Mutating a nanobody against a Methylobacterium DUF6894 protein

The target is a DUF6894 domain-containing protein from Methylobacterium.

Target sequence: MPRYFFDVMDSTQSVPDEAGLDCRDLGEACRQAHALIAEAMSGPESTRIDWCAWRVEVRDEARGLVFTVPFLPR

Starting nanobody, numbered sequentially rather than by an antibody scheme: EVQLLESGGGLVQPGGSLRLSCAASGRTADINALGWFRQAPGKGREFVATIGKSSGITYYGDSVKGRFTISRDNSKNTAYLQMNSLRAEDTAVYYCAAIDNVLFPIRRSGEEYYWGQGTQVTVSS

Structure prediction before any mutation:
């Protein structure tokens, strides 16, 4: 299975995903990115956070950017 | 209320491995992530690893990257910490926590945590 890495960041800080997750295809990687966003935004303090600049950058094993999911849809 | 029960700690030689378990019970619906923290003698609690409830995506503290693996069995409400290539500096009491945000490494203001009693891991030759 291909492995994808889900780095999370805003304009000033980032949390790299160094372990990655094996996903069958890009569709699964996309679903996992959205699940991560939902979990991050559902906590009790989430309403006090400005998510505007936050995003997940999904990268392949070569660390190349495959796609980006913003926390807030347009 | 949430109750957390850790197991799997012990004495191990450097280079060895241990697997910790954390079983969650009670009102688990509000838990968004499970995590592991540790506290060495004379030090504060250090973040080790976290895993999301739905995503399966994990984040690790810098000192354990590449050696430790967190995993989860949602059908049993249990998180596991596989610790490989253990070193003397990994000696600590390891605590399981139910945390409100999988992004804890960025968001260190975590509040409504539930903690286990801790399990001792000792790495000594």
């Amino acid at each position: 299975m291909p492995r994808y890495f889900f780095d999370v960041m805003d304009s000033t800080q980032s949390v790299p995903d160094e372990a990655g997750l094996d996903c069958r295809d890009l569709g699964e990687a996309c679903r996992q990115a959205h699940a991560l966003i939902a979990e991050a935004m559902s906590g009790p303090e989430s309403t006090r956070i400005d998510w505007c600049a936050w995003r997940v950058e999904v990268r392949d094993e070569a660390r190349g950017l495959v796609f980006t999911v913003p926390f807030l849809p347009r | 209320e949430v109750q957390l029960l850790e197991s799997g700690g012990g004495l191990v030689q450097p280079g060895g491995s241990l697997r910790l378990s954390c079983a969650a019970s009670g009102r688990t619906a509000d838990i968004n992530a499970l995590g592991w923290f540790r506290q060495a003698p004379g030090k504060g609690r250090e973040f080790v690893a976290t895993i999301g409830k739905s995503s399966g995506i994990t984040y690790y503290g810098d000192s354990v990257k590449g050696r430790f693996t967190i995993s989860r069995d949602n059908s049993k409400n249990t998180a596991y910490l596989q610790m490989n290539s253990l070193r003397a500096e990994d000696t600590a009491v390891y605590y399981c926590a139910a945390i409100d945000n999988v992004l804890f490494p960025i968001r260190r203001s975590g509040e409504e945590y539930y903690w286990g009693q801790g399990t001792q891991v000792t790495v000594s030759s």

Nothing here was measured: every structure and every effect on binding is a computed prediction.

The first variant carries I57Y+E111K, and the modelled interaction gets weaker. In the parent sequence, I57 of CDR2 rests against target F6, Q32 and L36, while E111 of CDR3 lies near the like charge of target E45. Lysine should relieve that repulsion, but tyrosine may be too bulky at 57. The variant cannot be placed reliably, and neither mutation can be blamed alone.

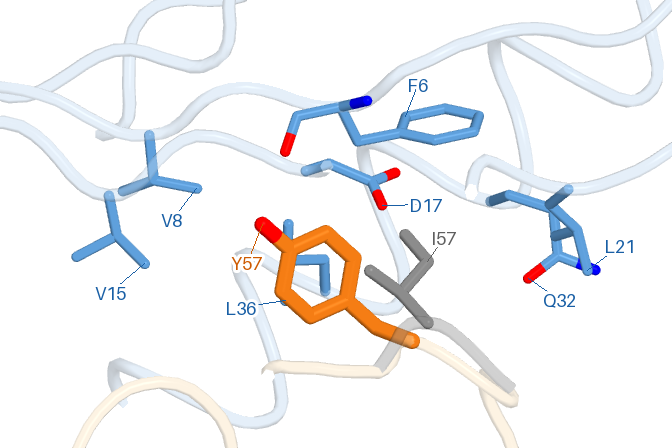
I57Y overlaid on the parent's pose, with the old side chain gray, the new one orange, and target residues including F6, Q32 and L36 blue. Here and below, any dashes link polar atoms that lie close in one sampled model; a bond that most other predictions lack is treated as absent in the text.

D100Y, in CDR3, weakens the modelled interaction. The aspartate lies against target P44. An aromatic ring often suits a proline neighbour, but no dependable binding geometry emerges here, so the contacts leave the loss unexplained.

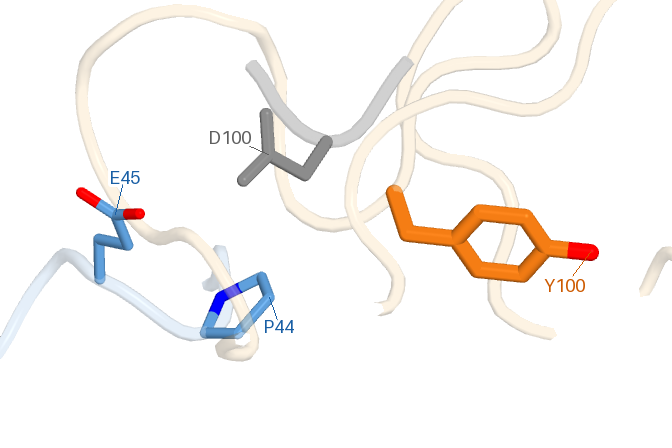
D100Y overlaid on the parent's pose, beside target P44 and E45.

With Y59T+S109Q, the modelled interaction is weaker. The binder's Y59, in CDR2, hydrogen bonds to the backbone of target F6 and covers target V15, P16 and D17, whereas S109 in CDR3 has no lasting partner. The variant's placement is uncertain. Threonine is probably too short to replace tyrosine, though S109Q may contribute.

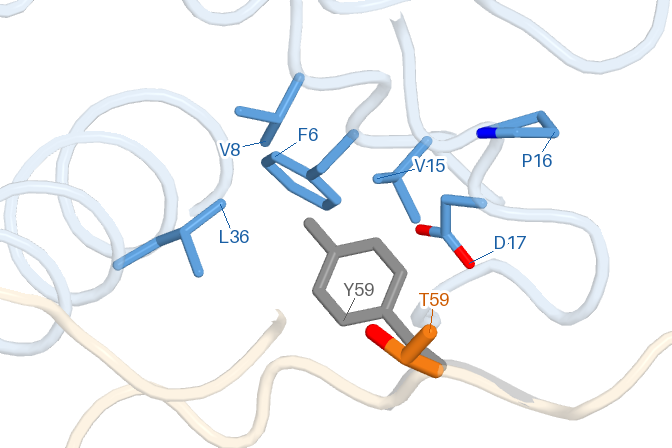
Y59T overlaid on the parent's pose, near target F6, V15, P16 and D17.

N32D+S55L gives a weaker modelled interaction. N32 in CDR1 hydrogen bonds to target S42, and S55 in CDR2 sits against target A35 and L36 while hydrogen bonding to target E39. Leucine removes a hydroxyl, and aspartate brings negative charge toward an acidic surface. Either could hurt, and there is no trustworthy pose to consult.

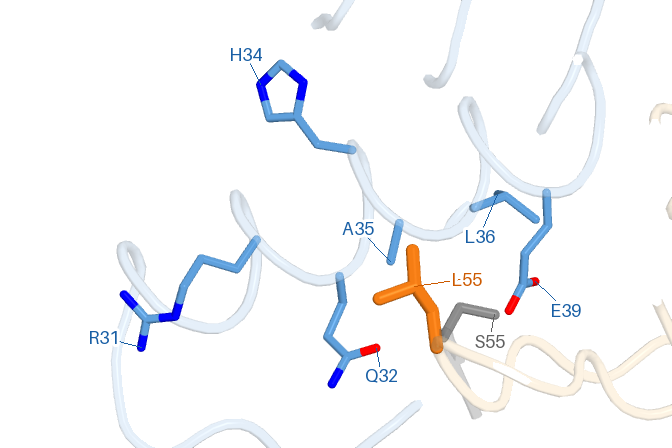
S55L overlaid on the parent's pose, near target A35, L36 and E39.

I31G+D100Y makes the modelled interaction stronger. The binder's Y100 lies across target G43 and P44, where aspartate reached only the proline. Binder position 31, in CDR1, has no stable contact before or after. Elsewhere, the binder's G56 gains a backbone hydrogen bond to target Q32, while its N32 and N101 lose their hydrogen bonds. Since D100Y alone was unfavorable, glycine may let the loops adjust around the ring. This variant becomes the parent sequence.

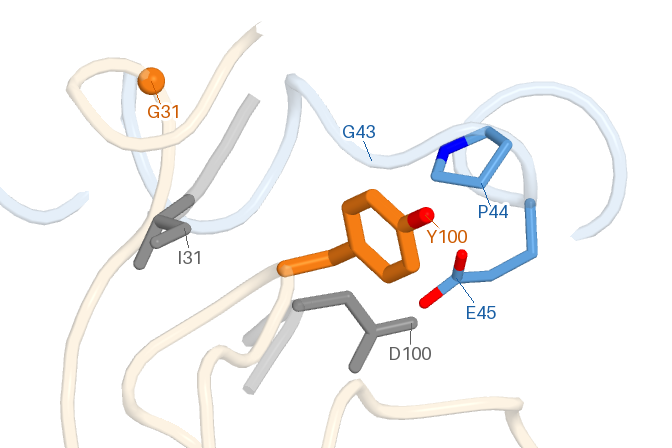
I31G+D100Y, with target G43, P44 and E45.

Under S55Y+Y59R, the modelled interaction becomes much weaker. A large ring replaces the small serine beside target A35 and E39, and a flexible, charged arginine replaces the tyrosine that bonds to target F6 and touches target V15, D17 and L36. Losing that tyrosine is a plausible cause, but the mutations come together and the pose is unresolved.

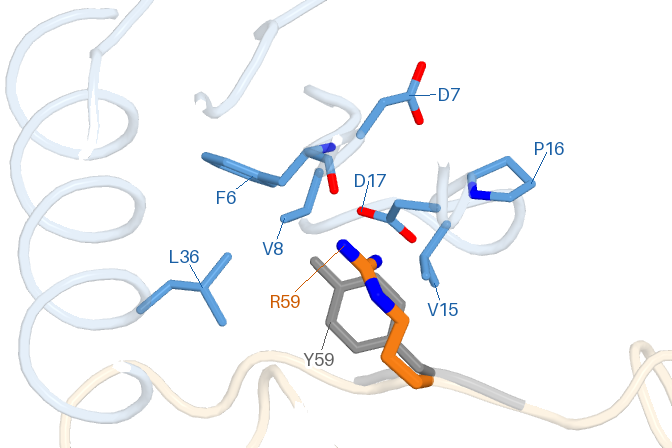
Y59R overlaid on the parent's pose, near target F6, V15, D17 and L36.

Y59M+Y100L greatly weakens the modelled interaction. The binder gives up one ring beside target F6 and V15 and another over target G43 and P44, and it no longer settles convincingly. Both replacements are hydrophobic, which suggests that hydrophobicity is not enough at one or both positions.

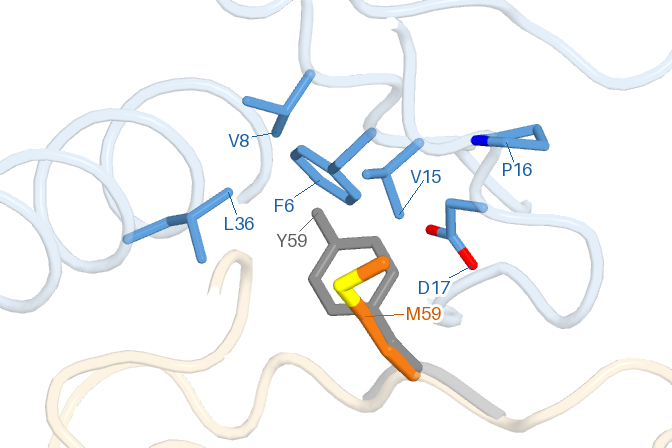
Y59M overlaid on the parent's pose, near target F6, V15, D17 and L36.

With R107D in CDR3, the modelled interaction gets stronger. Arginine leaned on target I49, whereas aspartate touches target E45, and the binder's I106 loses contact with target Q13. Neighbouring carboxylates normally repel, so these contacts do not explain the gain. R107D joins the parent sequence.

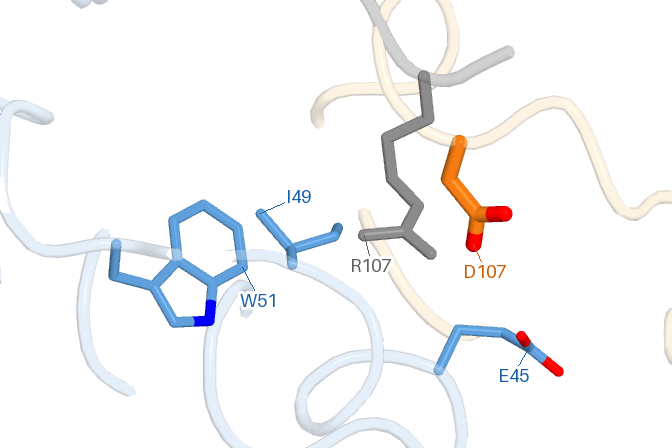
R107D, with target E45, I49 and W51.

V102P strengthens the modelled interaction. Valine at this CDR3 position only grazes L36 and E39 on the target helix. Proline sits snugly against both, and the binder's Y59 also picks up contact with target L36. Because proline restricts its own backbone, it may hold the loop in a shape that fits the helix. The mutation is carried forward.

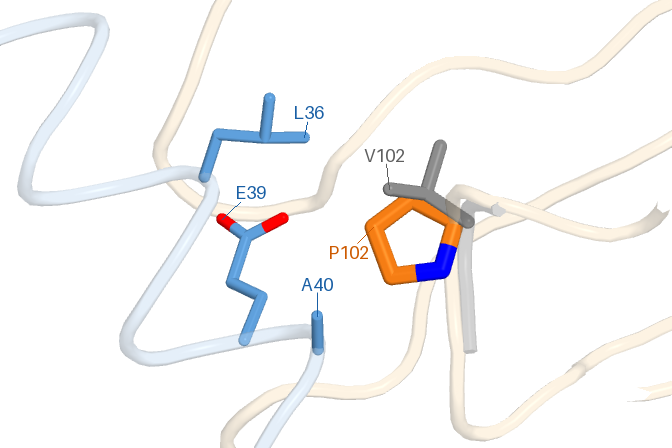
V102P, with target L36, E39 and A40.

S55H leaves the modelled interaction essentially unchanged. Histidine keeps serine's contacts with target A35 and L36, and it both touches and hydrogen bonds to target E39, replacing a backbone hydrogen bond. This looks like an even trade, and the parent sequence keeps serine.

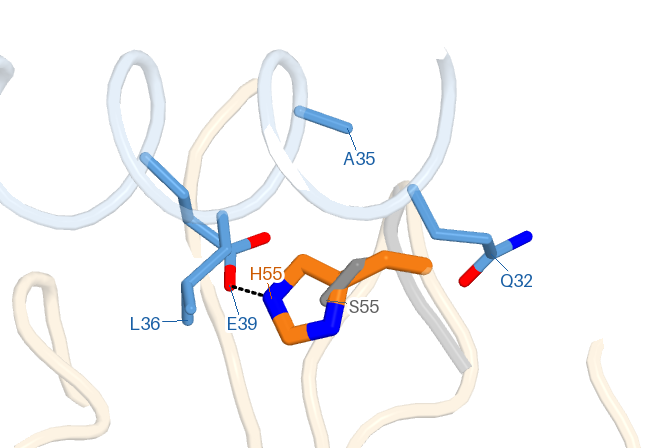
S55H, with target Q32, A35, L36 and E39.

After P102G, the modelled interaction is far weaker. Glycine loses target L36 and only brushes target E39. The effect spreads: the binder's G56 loses its bond to target Q32, its Y59 leaves target L36, and its N101 leaves target A40. This supports the idea that proline organizes the surrounding interface.

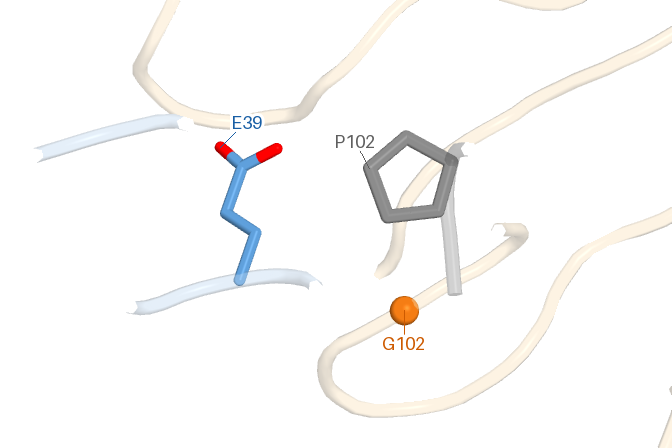
P102G beside target E39, with the parent overlaid on the variant's pose.

E112N makes no appreciable difference to the modelled interaction. This CDR3 glutamate touches target P44 but lies near the negative charge of target E45, while asparagine makes no persistent contact. Lost packing and relieved repulsion may cancel. The parent sequence retains E112.

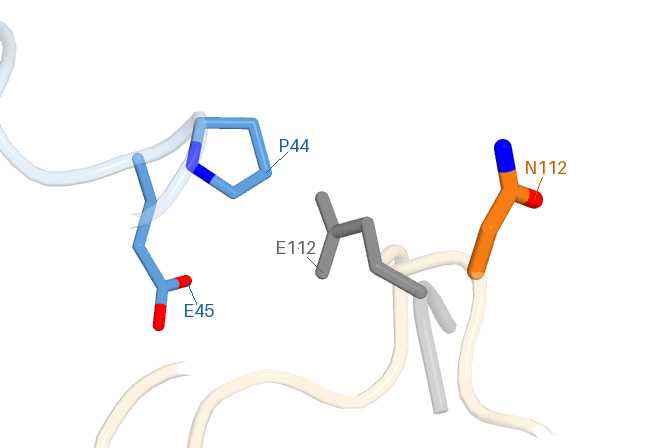
E112N, with target P44 and E45.

For I106G+E112Y, the modelled interaction weakens sharply. I106 in CDR3 nestles against target V15 and W54, a hydrophobic contact glycine has no side chain to make. Tyrosine also adds bulk near target P44 and E45. The missing isoleucine is a reasonable suspect, but it is not tested alone and the variant has no reliable placement.

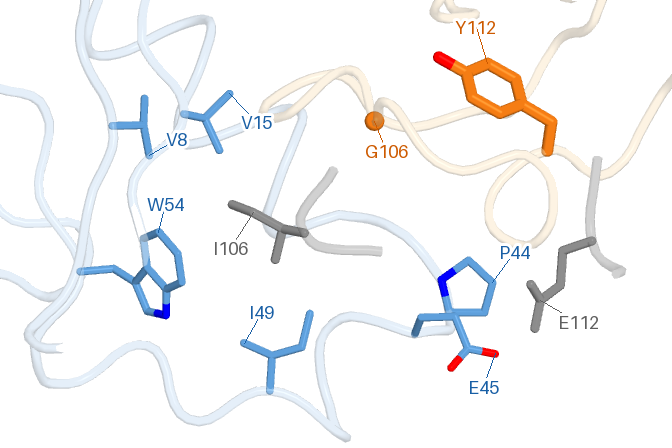
I106G+E112Y overlaid on the parent's pose, near target V15, P44, E45 and W54.

G31V yields a weaker modelled interaction. Neither residue holds a contact with the target, and the binder's neighbouring N32 actually gains hydrogen bonds to target S42 and the backbone of target E39. The contacts therefore do not account for the result. Valine, like the original isoleucine, is beta-branched and may restrict a backbone shape that glycine allows.

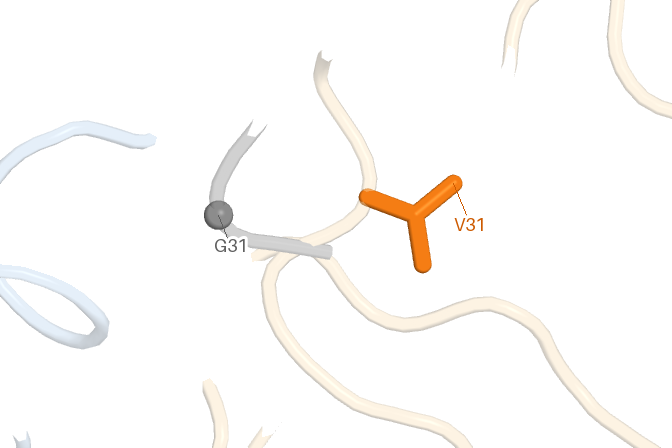
G31V, with the parent overlaid on the variant's pose and no target residue near enough to draw.

N101M+P102M leaves the modelled interaction much weaker. In CDR3, M101 touches target A40 as asparagine did, but M102 gives up proline's hold on target L36 and E39. A new contact between the binder's Y100 and target S42 does not compensate. Losing proline would fit the P102G result, although N101M may share responsibility.

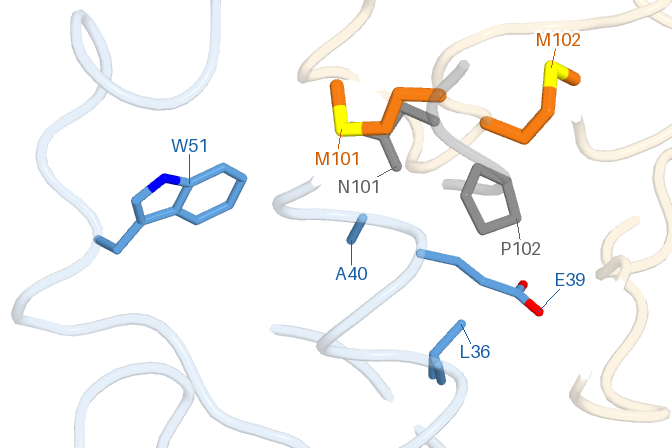
N101M+P102M, with target L36, E39, A40 and W51.

With Y59L, the modelled interaction gets far weaker. Leucine keeps target V15 but loses target P16, D17 and L36, and it cannot hydrogen bond to the backbone of target F6. This single mutation isolates the importance of tyrosine, probably for both its broad ring and its hydroxyl.

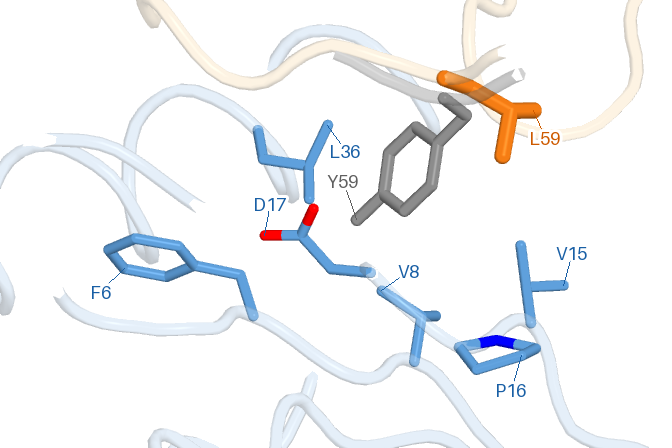
Y59L, with target F6, V15, P16, D17 and L36.

N101P weakens the modelled interaction severely. Proline still touches target A40, but the binder's S55 and G56 lose their backbone hydrogen bonds to target E39 and Q32, and its Y100 leaves target P44. The binder's F104 gains contact with target V15. A second proline beside P102 probably distorts CDR3 and shifts how the nanobody sits.

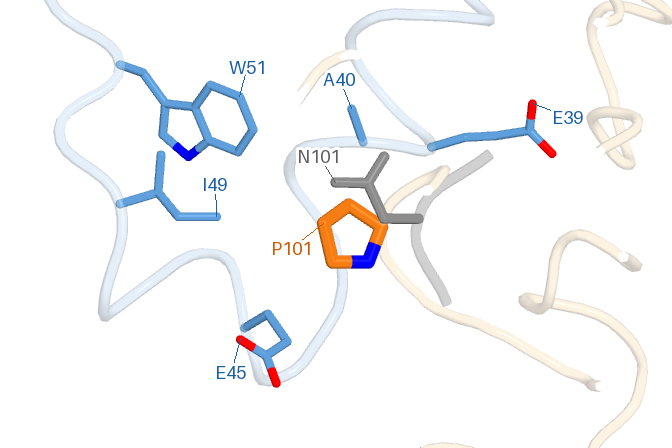
N101P, with target E39, A40, E45, I49 and W51.

The best design overall is I31G+D100Y+V102P+R107D. Its modelled interaction is much stronger than that of the starting nanobody, and its interface is predicted with moderate confidence.

Final sequence: EVQLLESGGGLVQPGGSLRLSCAASGRTADGNALGWFRQAPGKGREFVATIGKSSGITYYGDSVKGRFTISRDNSKNTAYLQMNSLRAEDTAVYYCAAIYNPLFPIDRSGEEYYWGQGTQVTVSS

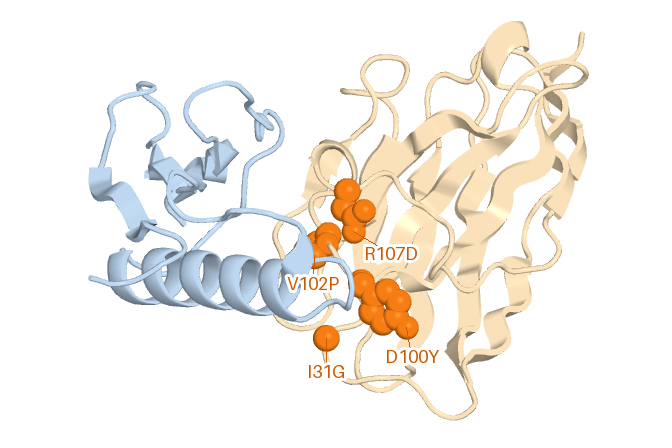
The final complex, with the target pale blue, the binder pale orange and side chains that differ from the start as orange spheres.

The predictions favor a binder that grips the target helix from Q32 to A40, and the loops nearby, with CDR2 and CDR3. The clearest preferences are tyrosine at binder position 59, reaching the backbone of target F6, and proline at 102, against target L36 and E39. Hydrophobic binder residues I57, L103 and I106 cover target F6, V8, V15, L36, W54 and F71, though none is tested alone. The CDR2 backbone hydrogen bonds to target Q32 and E39, and framework K65 forms a salt bridge with target E18.

Elsewhere on the binder, the predictions favor tyrosine at 100 when paired with glycine at 31, and aspartate over arginine at 107 for reasons that remain unclear. Position 55 accepts serine or histidine, and 112 accepts glutamate or asparagine. They disfavor replacing Y59 or P102, putting proline at 101, or putting a beta-branched residue at 31 alongside Y100.